# Nanobody substitutions at the surface of a bacterial YCII-related protein

The target was a bacterial YCII-related domain-containing protein, and the sequence used may represent a single domain. The site combined a helical face with neighbouring strands and loops, and the binder was a 117-residue nanobody. All structures and binding outcomes reported here were predicted by computer, not measured.

Target sequence: MSQRIAYVYFMDDKPQQIAEQIAAHIDYWKTAELSNYEGGPFSDHSGGLILFDAEDLENAQQIVEQDPFQKYQLLHCHRLKVWLPE

Starting nanobody: EVQLVESGGGLVQTGGSLRLSCTASGSTPNLYLRGWYRQVPGTQYELVAGILPDGRAFYEDSVKGRFTISRDNAKNTLYLQMNSLKPEDTGMYYCAGFGYTALSGSWGQGTQVTVSS

Co-folded model of the target and the binder:
Amino acid sequence: MSQRIAYVYFMDDKPQQIAEQIAAHIDYWKTAELSNYEGGPFSDHSGGLILFDAEDLENAQQIVEQDPFQKYQLLHCHRLKVWLPE
Amino acid sequence: EVQLVESGGGLVQTGGSLRLSCTASGSTPNLYLRGWYRQVPGTQYELVAGILPDGRAFYEDSVKGRFTISRDNAKNTLYLQMNSLKPEDTGMYYCAGFGYTALSGSWGQGTQVTVSS
């Protein structure tokens, strides 16, 4: 049984460091082979939303912790939630 | 999908100049970054220069002062003016555009820059 995960993140204003990691960030999520993956940036370029299925919140936390944006401390803030769509 | 086509690479002596061009065609996603990256075979991609939607440009330290990134939005073209070239600048240069998601990254095919001593 899997859970629907919502991962919202907002970037620090570190454009050069983001540019150094953004290809790796994209490749990480592309190759993670996550179930029901959807993702997109916010229109103001402030960050993004990623939706996916995971076993539980702990499993989801391990997945997002490997994102280069987290590993290299490029996020201003982020939230990880189990989302219960009606 | 956006397609990126680079041109302007070639062989040049140390101290010389090249101007790279990258023309975008197709649907244009909402991109955070347009930029130039380079790679020597067997190595990771290295950021060379980038430009944000608000026009801020930034450069890898080894090229700062020698390279200039610019764009012509009317022609959907990104440029890299490369002056005072050094042998260490040799590599395959790629134009790229990125958003923040798995489906928002695009690379060109690359254009070879070779700087002889």

Residues were numbered sequentially along each chain, not by an antibody scheme. A script chose the substitutions, all in the binder, and each variant was built from and compared with the best design so far, called the working design.

## CDR3 and CDR2 across the helices and strands

The first variant combined F98R, Y100I and G105R in CDR3. F98 had rested on the target's helical I22, A23 and I26, and G105 had grazed I26. Y100 had sat among target M11, I22, P41, H45, G47 and F69, its backbone hydrogen-bonded to Y9 and H25. Carrying these substitutions, the binder was predicted to attach far less firmly. No reliable pose emerged, although a charged arginine plausibly suited the nonpolar helical patch poorly.

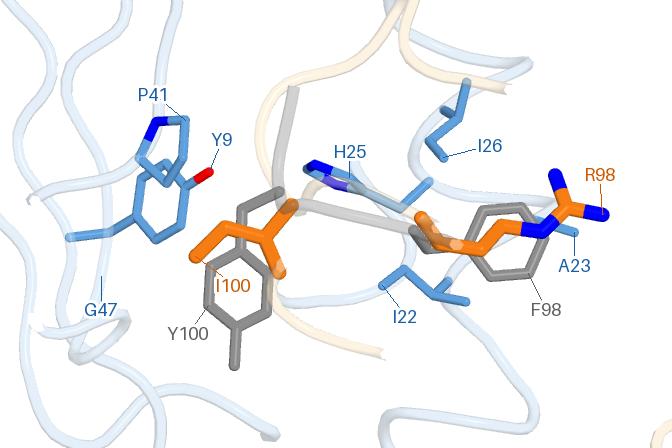
Y100I and F98R, with old side chains in gray and new ones in orange, beside target Y9, I22, H25 and I26 in blue. In every panel, a dashed line is a polar contact in that particular model; the text goes by what most predictions agree on, which may be fewer bonds.

F58N and Y59Q in CDR2 were tested with T101Y. F58 had covered target P15, Q16 and A19, Y59 had brushed Q16, and T101 had lain along G39, G40 and P41. Predicted binding after these changes was much weaker. The complex could not be placed with confidence; lost nonpolar surface at 58 and crowding at 101 were both possible causes.

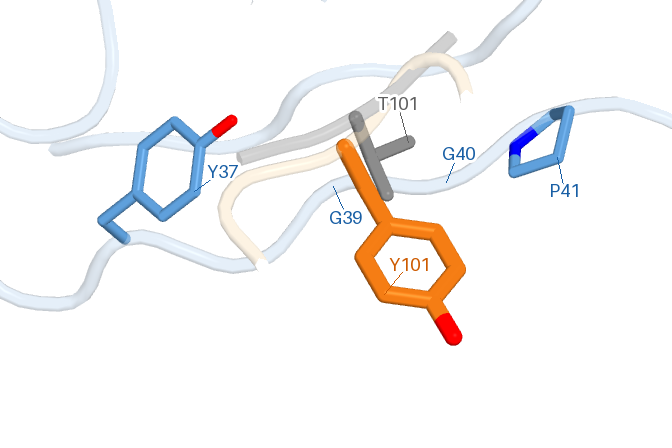
T101Y beside target Y37, G39, G40 and P41.

Y100P, T101D and S104L replaced the enclosed tyrosine, the threonine on the target strand and a serine that skimmed target I26. Against the target, this form was predicted to perform far worse than the working design. Its position was uncertain. Proline lacks a backbone NH and aspartate is costly to bury, so either could have disturbed the loop.

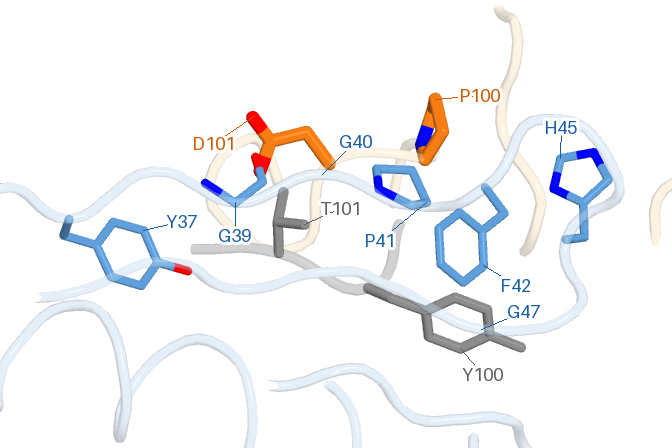
Y100P and T101D, overlaid on the earlier pose, near target G40, P41, H45 and G47.

L33V, F58E and F98W altered three residues on the helical face: CDR1's L33 on target A19, F58 on P15, Q16 and A19, and F98 on I22, A23 and I26. On this prediction, the set would make binding much weaker. No dependable arrangement was found, though a charge beside the target's proline and alanine may have been unfavorable.

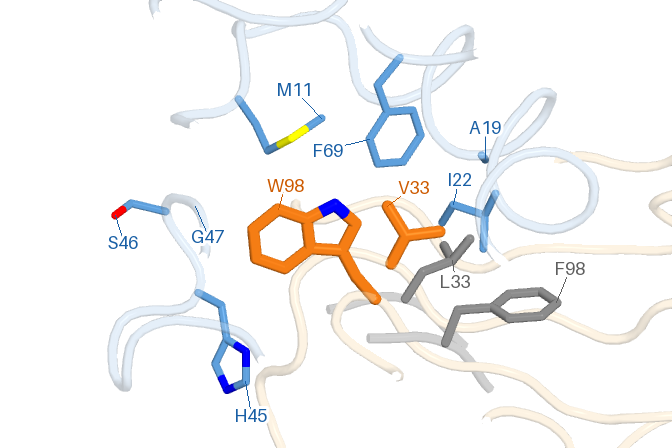
F98W and L33V with target M11, A19, I22 and H45.

F98W was next paired with R56Y and F58V, changing both helix-facing phenylalanines and an arginine that had formed a salt bridge with target D13. With these substitutions, the binder was expected to attach less firmly. W98 kept its predecessor's partners, V58 held target Q16 and A19, and Y56 lay on P15. The salt bridge disappeared, as did binder N30's hydrogen bonds to target S43 and H45, and these polar losses may have outweighed the new packing.

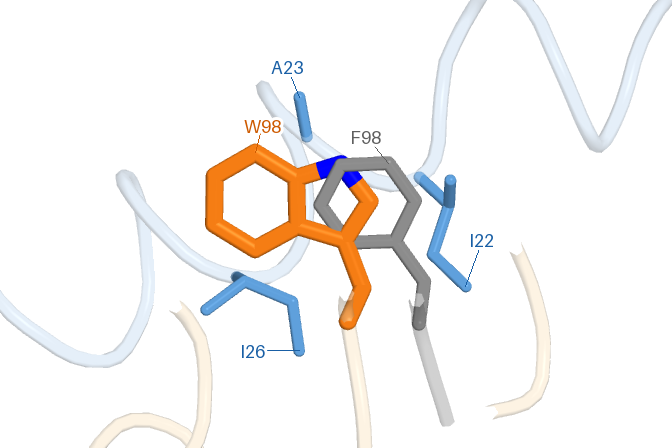
F98W against target I22, A23 and I26.

## CDR1, CDR2 and the tip of CDR3

Y32F, L33V and A102G trimmed side chains that had touched, respectively, target I18, target A19, and target W29, K30 and Y37. Predicted binding after this combination was stronger, and it became the working design. The pose shifted: F32 met target P15 and A19, V33 stayed on A19, and the G102 backbone hydrogen-bonded to H25. Binder Y100 now reached P15 and bonded to the backbone of target D12 and K14. Glycine's flexibility may have let CDR3 reseat, but no substitution could be credited alone.

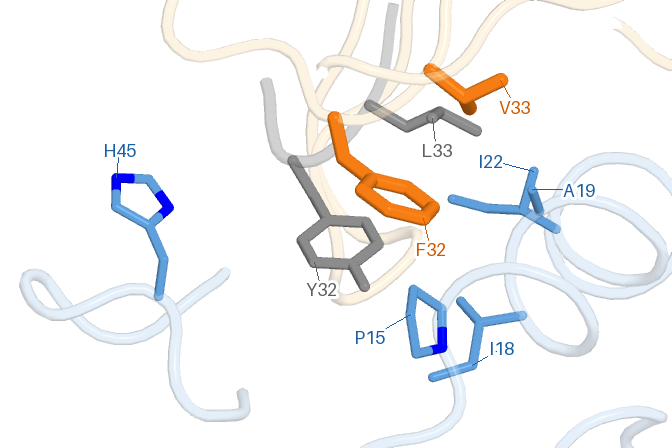
Y32F and L33V near target P15, I18, A19 and I22.

F58I, F98L and L103W followed. In the new pose, F58 had touched target A19, F98 had touched I22 and I26, and L103 had nestled among Y9, G40, P41, G48 and I50. This form was predicted to perform far worse than the working design. The binder moved, with I58 on target Q16 and L98 still on the helix, while W103 only grazed target Y37. Binder Y100 lost its bonds to D12 and K14. Tryptophan may have been too large for the leucine's niche.

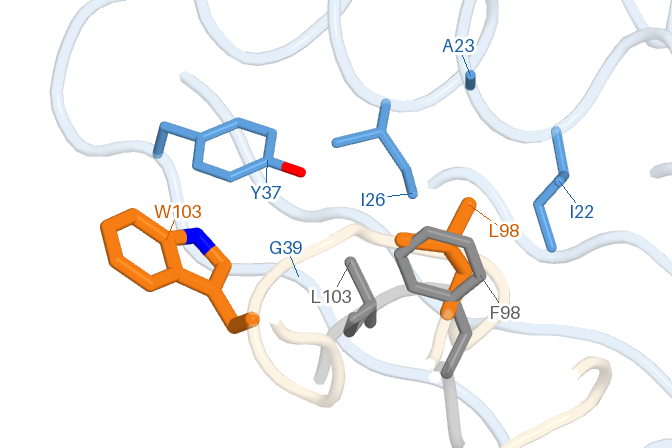
L103W and F98L near target I22, I26, Y37 and G39, with the old binder overlaid on the new pose.

F58L alone replaced the ring resting on target A19. On this prediction, it would make binding much stronger, and it was carried forward. L58 packed against target Q16, while binder Y45 gained contact with target D27 and binder F98 with A23. A smaller, more adaptable side chain may have let the binder settle along the helix. Valine and isoleucine had also reached Q16, but their accompanying substitutions prevented a direct comparison.

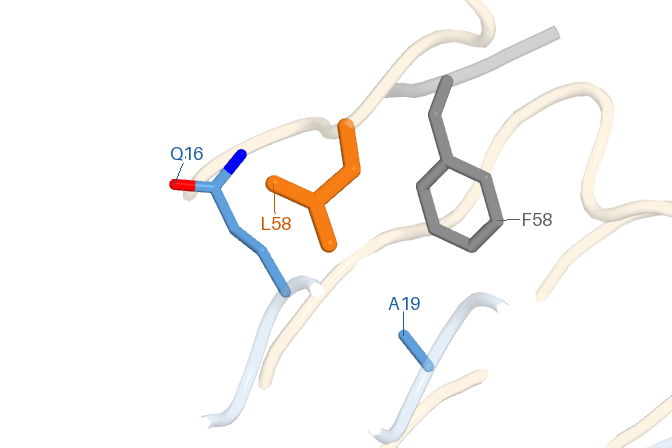
F58L beside target Q16 and A19.

## CDR3 in the pocket between helix and sheet

Y100H, G102D and S104Y all fell in CDR3. Y100 had packed on target M11, P15 and I18 and bonded to D12 and K14, G102 had bonded to H25, and S104 had touched P41. Carrying these changes, the binder was predicted to attach far less firmly. In a shifted pose, H100 lay among target Y9, M11, P41, H45 and G47, with backbone bonds to Y9 and H25. However, D102 and Y104 made almost no contact, and binder F32 left target P15 and A19, which may have offset the histidine's fit.

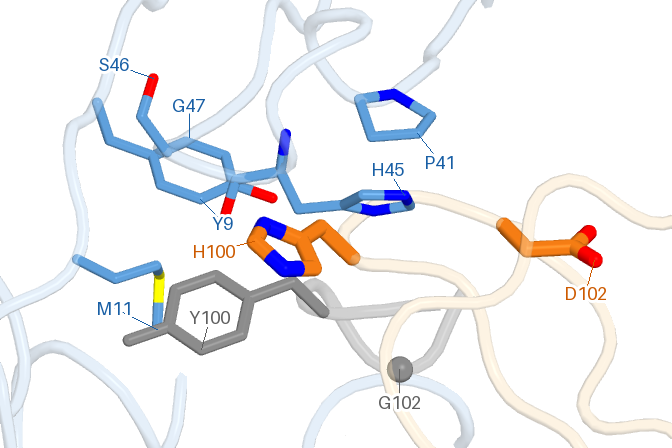
Y100H and G102D near target Y9, M11, P41 and H45, with the old binder overlaid on the new pose.

N30Y, G99W and Y100A replaced an asparagine hydrogen-bonded to target H45, a glycine skimming I22, and the tyrosine on M11, P15 and I18. Computed binding afterwards was much weaker. Y30 and W99 both leaned on target H45, but the hydrogen bond was gone and A100 only brushed its neighbours. Added surface bulk apparently did not compensate for the vacated space.

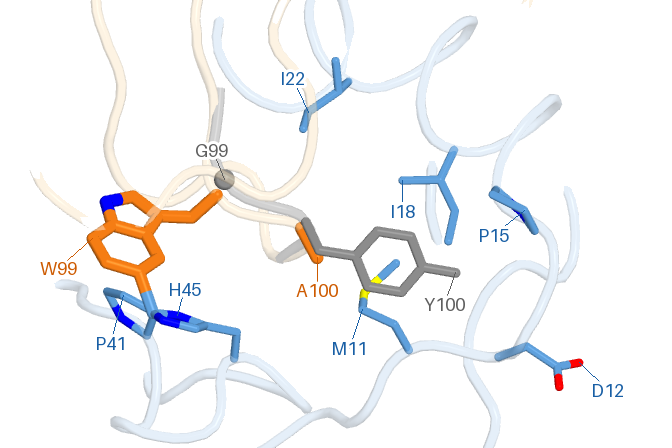
Y100A and G99W with target M11, P15, I18, I22 and H45.

Y100A was also combined with L58N and T101P. Besides the tyrosine, this removed the leucine on target Q16 and a threonine that had packed on M11, H45 and G47 and bonded through its backbone to Y9. Against the target, this form was predicted to fare far worse than the working design. No trustworthy pose was obtained. Nonpolar surface was reduced in both loops, and proline may have distorted CDR3.

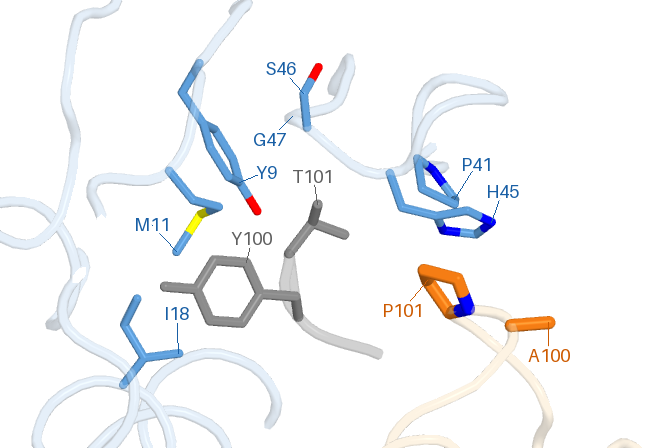
T101P and Y100A, overlaid on the earlier pose, near target Y9, M11, H45 and G47.

G99R, Y100L and T101A changed consecutive residues: the glycine near target I22, the tyrosine on M11, P15 and I18, and the threonine on M11, H45 and G47. On this prediction, they would make binding stronger, and the variant became the working design. The pose shifted, placing L100 among target M11, H45, G47 and F69, with backbone bonds to Y9 and H25. R99 rested on target P41 and A101 on G40, while binder N30 gained packing on P41 and S43. Leucine probably filled the largely nonpolar pocket better than threonine had, although its contribution was not isolated.

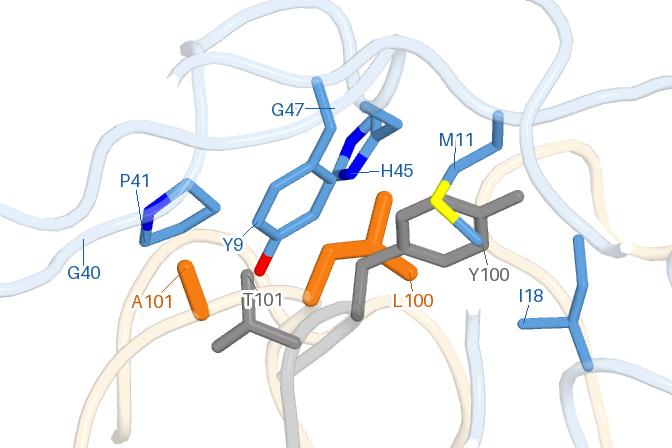
Y100L and T101A near target Y9, M11, G40 and H45, with the old binder overlaid on the new pose.

## The pocket rim and the adjoining helix

A101G removed the methyl group lying on target G40. Carrying it, the binder was expected to attach less firmly. G101 made only glancing contact, and binder L100 lost its bond to target H25 and its packing on G47. Alanine probably both filled a shallow space and steadied the neighbouring backbone.

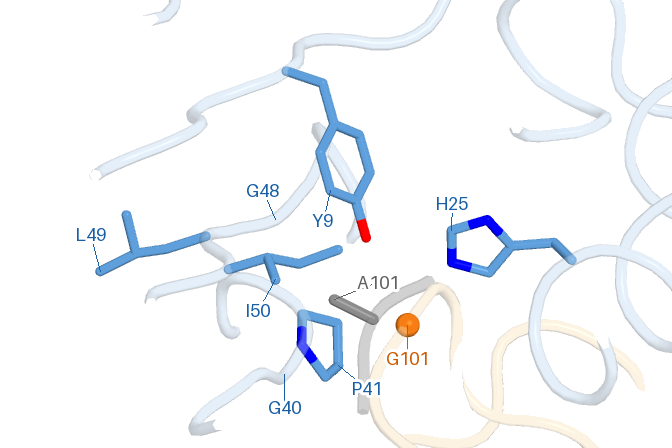
A101G beside target Y9, H25, G40 and P41.

F32L replaced the CDR1 ring spanning target P15, I18 and I22. Predicted binding after this substitution was weaker. L32 kept target I22 and touched H45 but left P15 and I18, and binder L52 also lost P15. The broad ring seemed to cover this nonpolar patch better than leucine could.

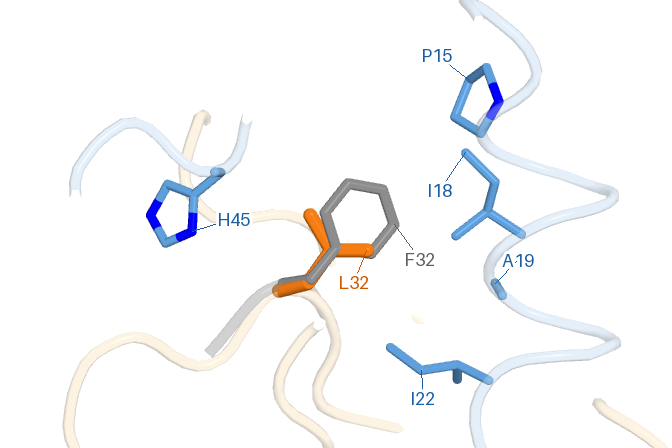
F32L with target P15, I18, I22 and H45.

R99G, L100A and G102A altered the arginine on target P41, the leucine in the pocket and a glycine whose backbone had bonded to target Y37. This form was predicted to perform far worse than the working design. G99 made little contact, and A100 kept target Y9, M11 and G47 but lost H25, H45 and F69. A102 bonded to H25 and touched W29. An underfilled pocket was a likely cause, consistent with the other variants carrying alanine at 100.

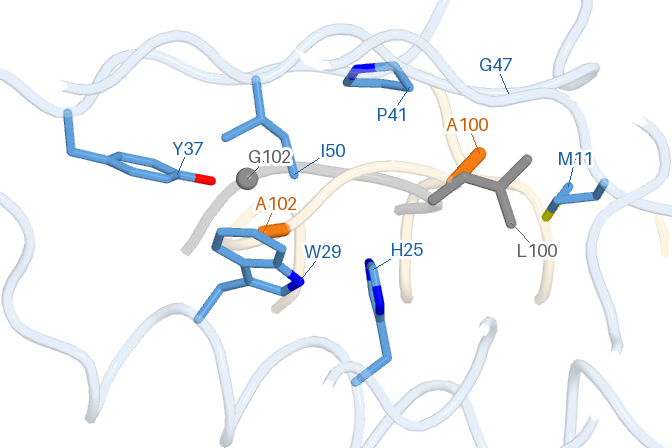
L100A and G102A with target M11, H25, W29, Y37 and G47.

F32I, G102R and L103Y replaced the ring on target P15, I18 and I22, the glycine bonded to target Y37, and a leucine now lying on W29, K30 and Y37. On this prediction, they would make binding much weaker. Y103 kept the leucine's partners and R102 bonded to the target G39 backbone, but I32 touched only H45. Binder N30 lost its packing on target P41, S43 and H45, suggesting that a loosened CDR1 contributed.

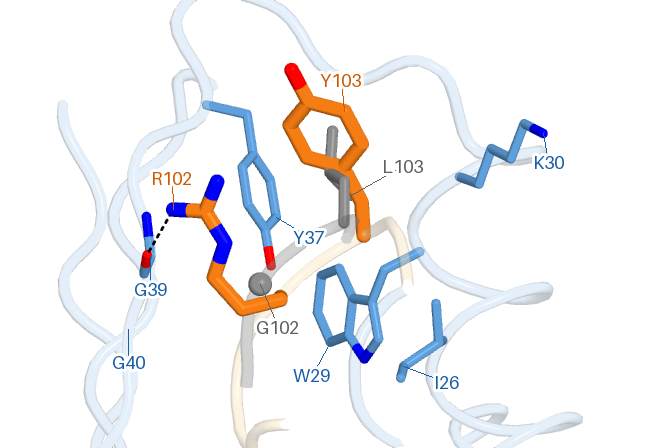
L103Y and G102R near target W29, K30, Y37 and G39.

L103H alone changed the leucine on target W29, K30 and Y37. Carrying it, the binder was predicted to attach with about equal firmness, and the working design was retained. H103 preserved that packing and added a hydrogen bond to the target W29 backbone, while binder F98 lost I26. This mixed aromatic and polar patch appeared to accept either residue.

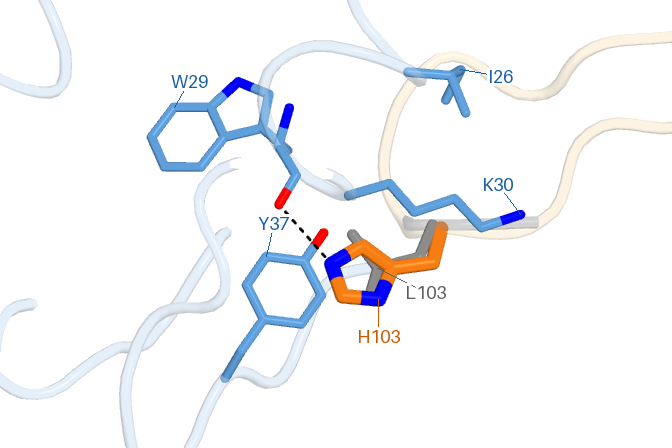
L103H beside target I26, W29, K30 and Y37.

L31M, F32Y and G102L replaced a leucine grazing target H45, the ring on P15, I18 and I22, and the glycine bonded to target Y37. Modelled binding after these changes was much weaker. M31 remained peripheral, Y32 lost target P15, and L102 packed on G40. Binder L100 lost its bond to target Y9, and binder N30 its packing on P41 and S43. A bulky residue at 102 may have displaced the loop, though the other substitutions could have contributed.

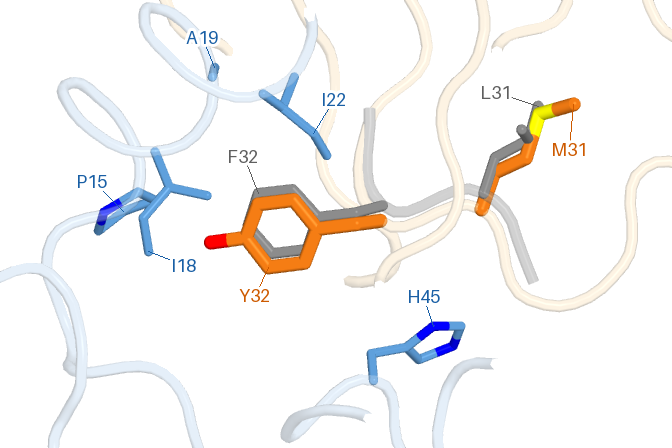
F32Y and L31M near target P15, I18, I22 and H45.

## Overall design and preferences of the site

The best design carried Y32F, L33V, F58L, G99R, Y100L, T101A and A102G. It was predicted to bind far more strongly than the starting nanobody, with a confidently modelled interface.

Final nanobody: EVQLVESGGGLVQTGGSLRLSCTASGSTPNLFVRGWYRQVPGTQYELVAGILPDGRALYEDSVKGRFTISRDNAKNTLYLQMNSLKPEDTGMYYCAGFRLAGLSGSWGQGTQVTVSS

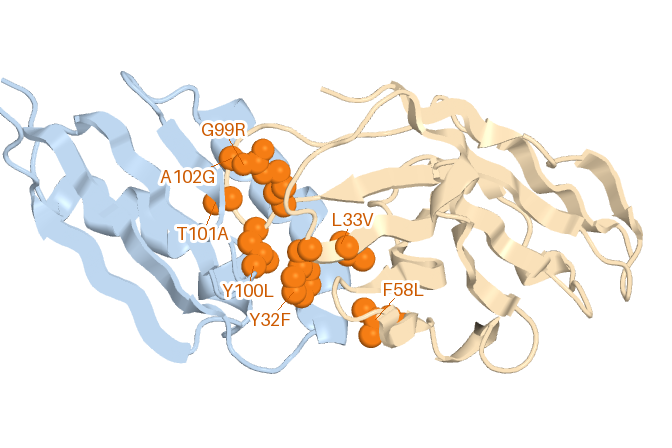
The whole final complex, with the target in pale blue, the binder in pale orange and side chains that differ from the start as orange spheres.

The predictions favored a compact CDR3 tip, with leucine at binder position 100 filling the pocket at target M11, H45, G47 and F69 and its backbone bonded to Y9 and H25. Alanine at 101 was preferred to glycine, and glycine at 102 accompanied every improvement. Position 103 accepted leucine or histidine. Along the helix, the predictions favored phenylalanine at 32 over target P15, I18 and I22, and leucine at 58 against Q16; these choices and alanine at 101 were supported by single substitutions. Binder F98 on target I22, A23 and I26, R99 on P41, and N30 at the S43 and H45 loop also carried the interface, but were not tested alone.

On evidence from combined substitutions, the predictions argued against alanine at 100, proline at 100 or 101, large or charged residues at 101 or 102, polar residues at 58, and replacing F98.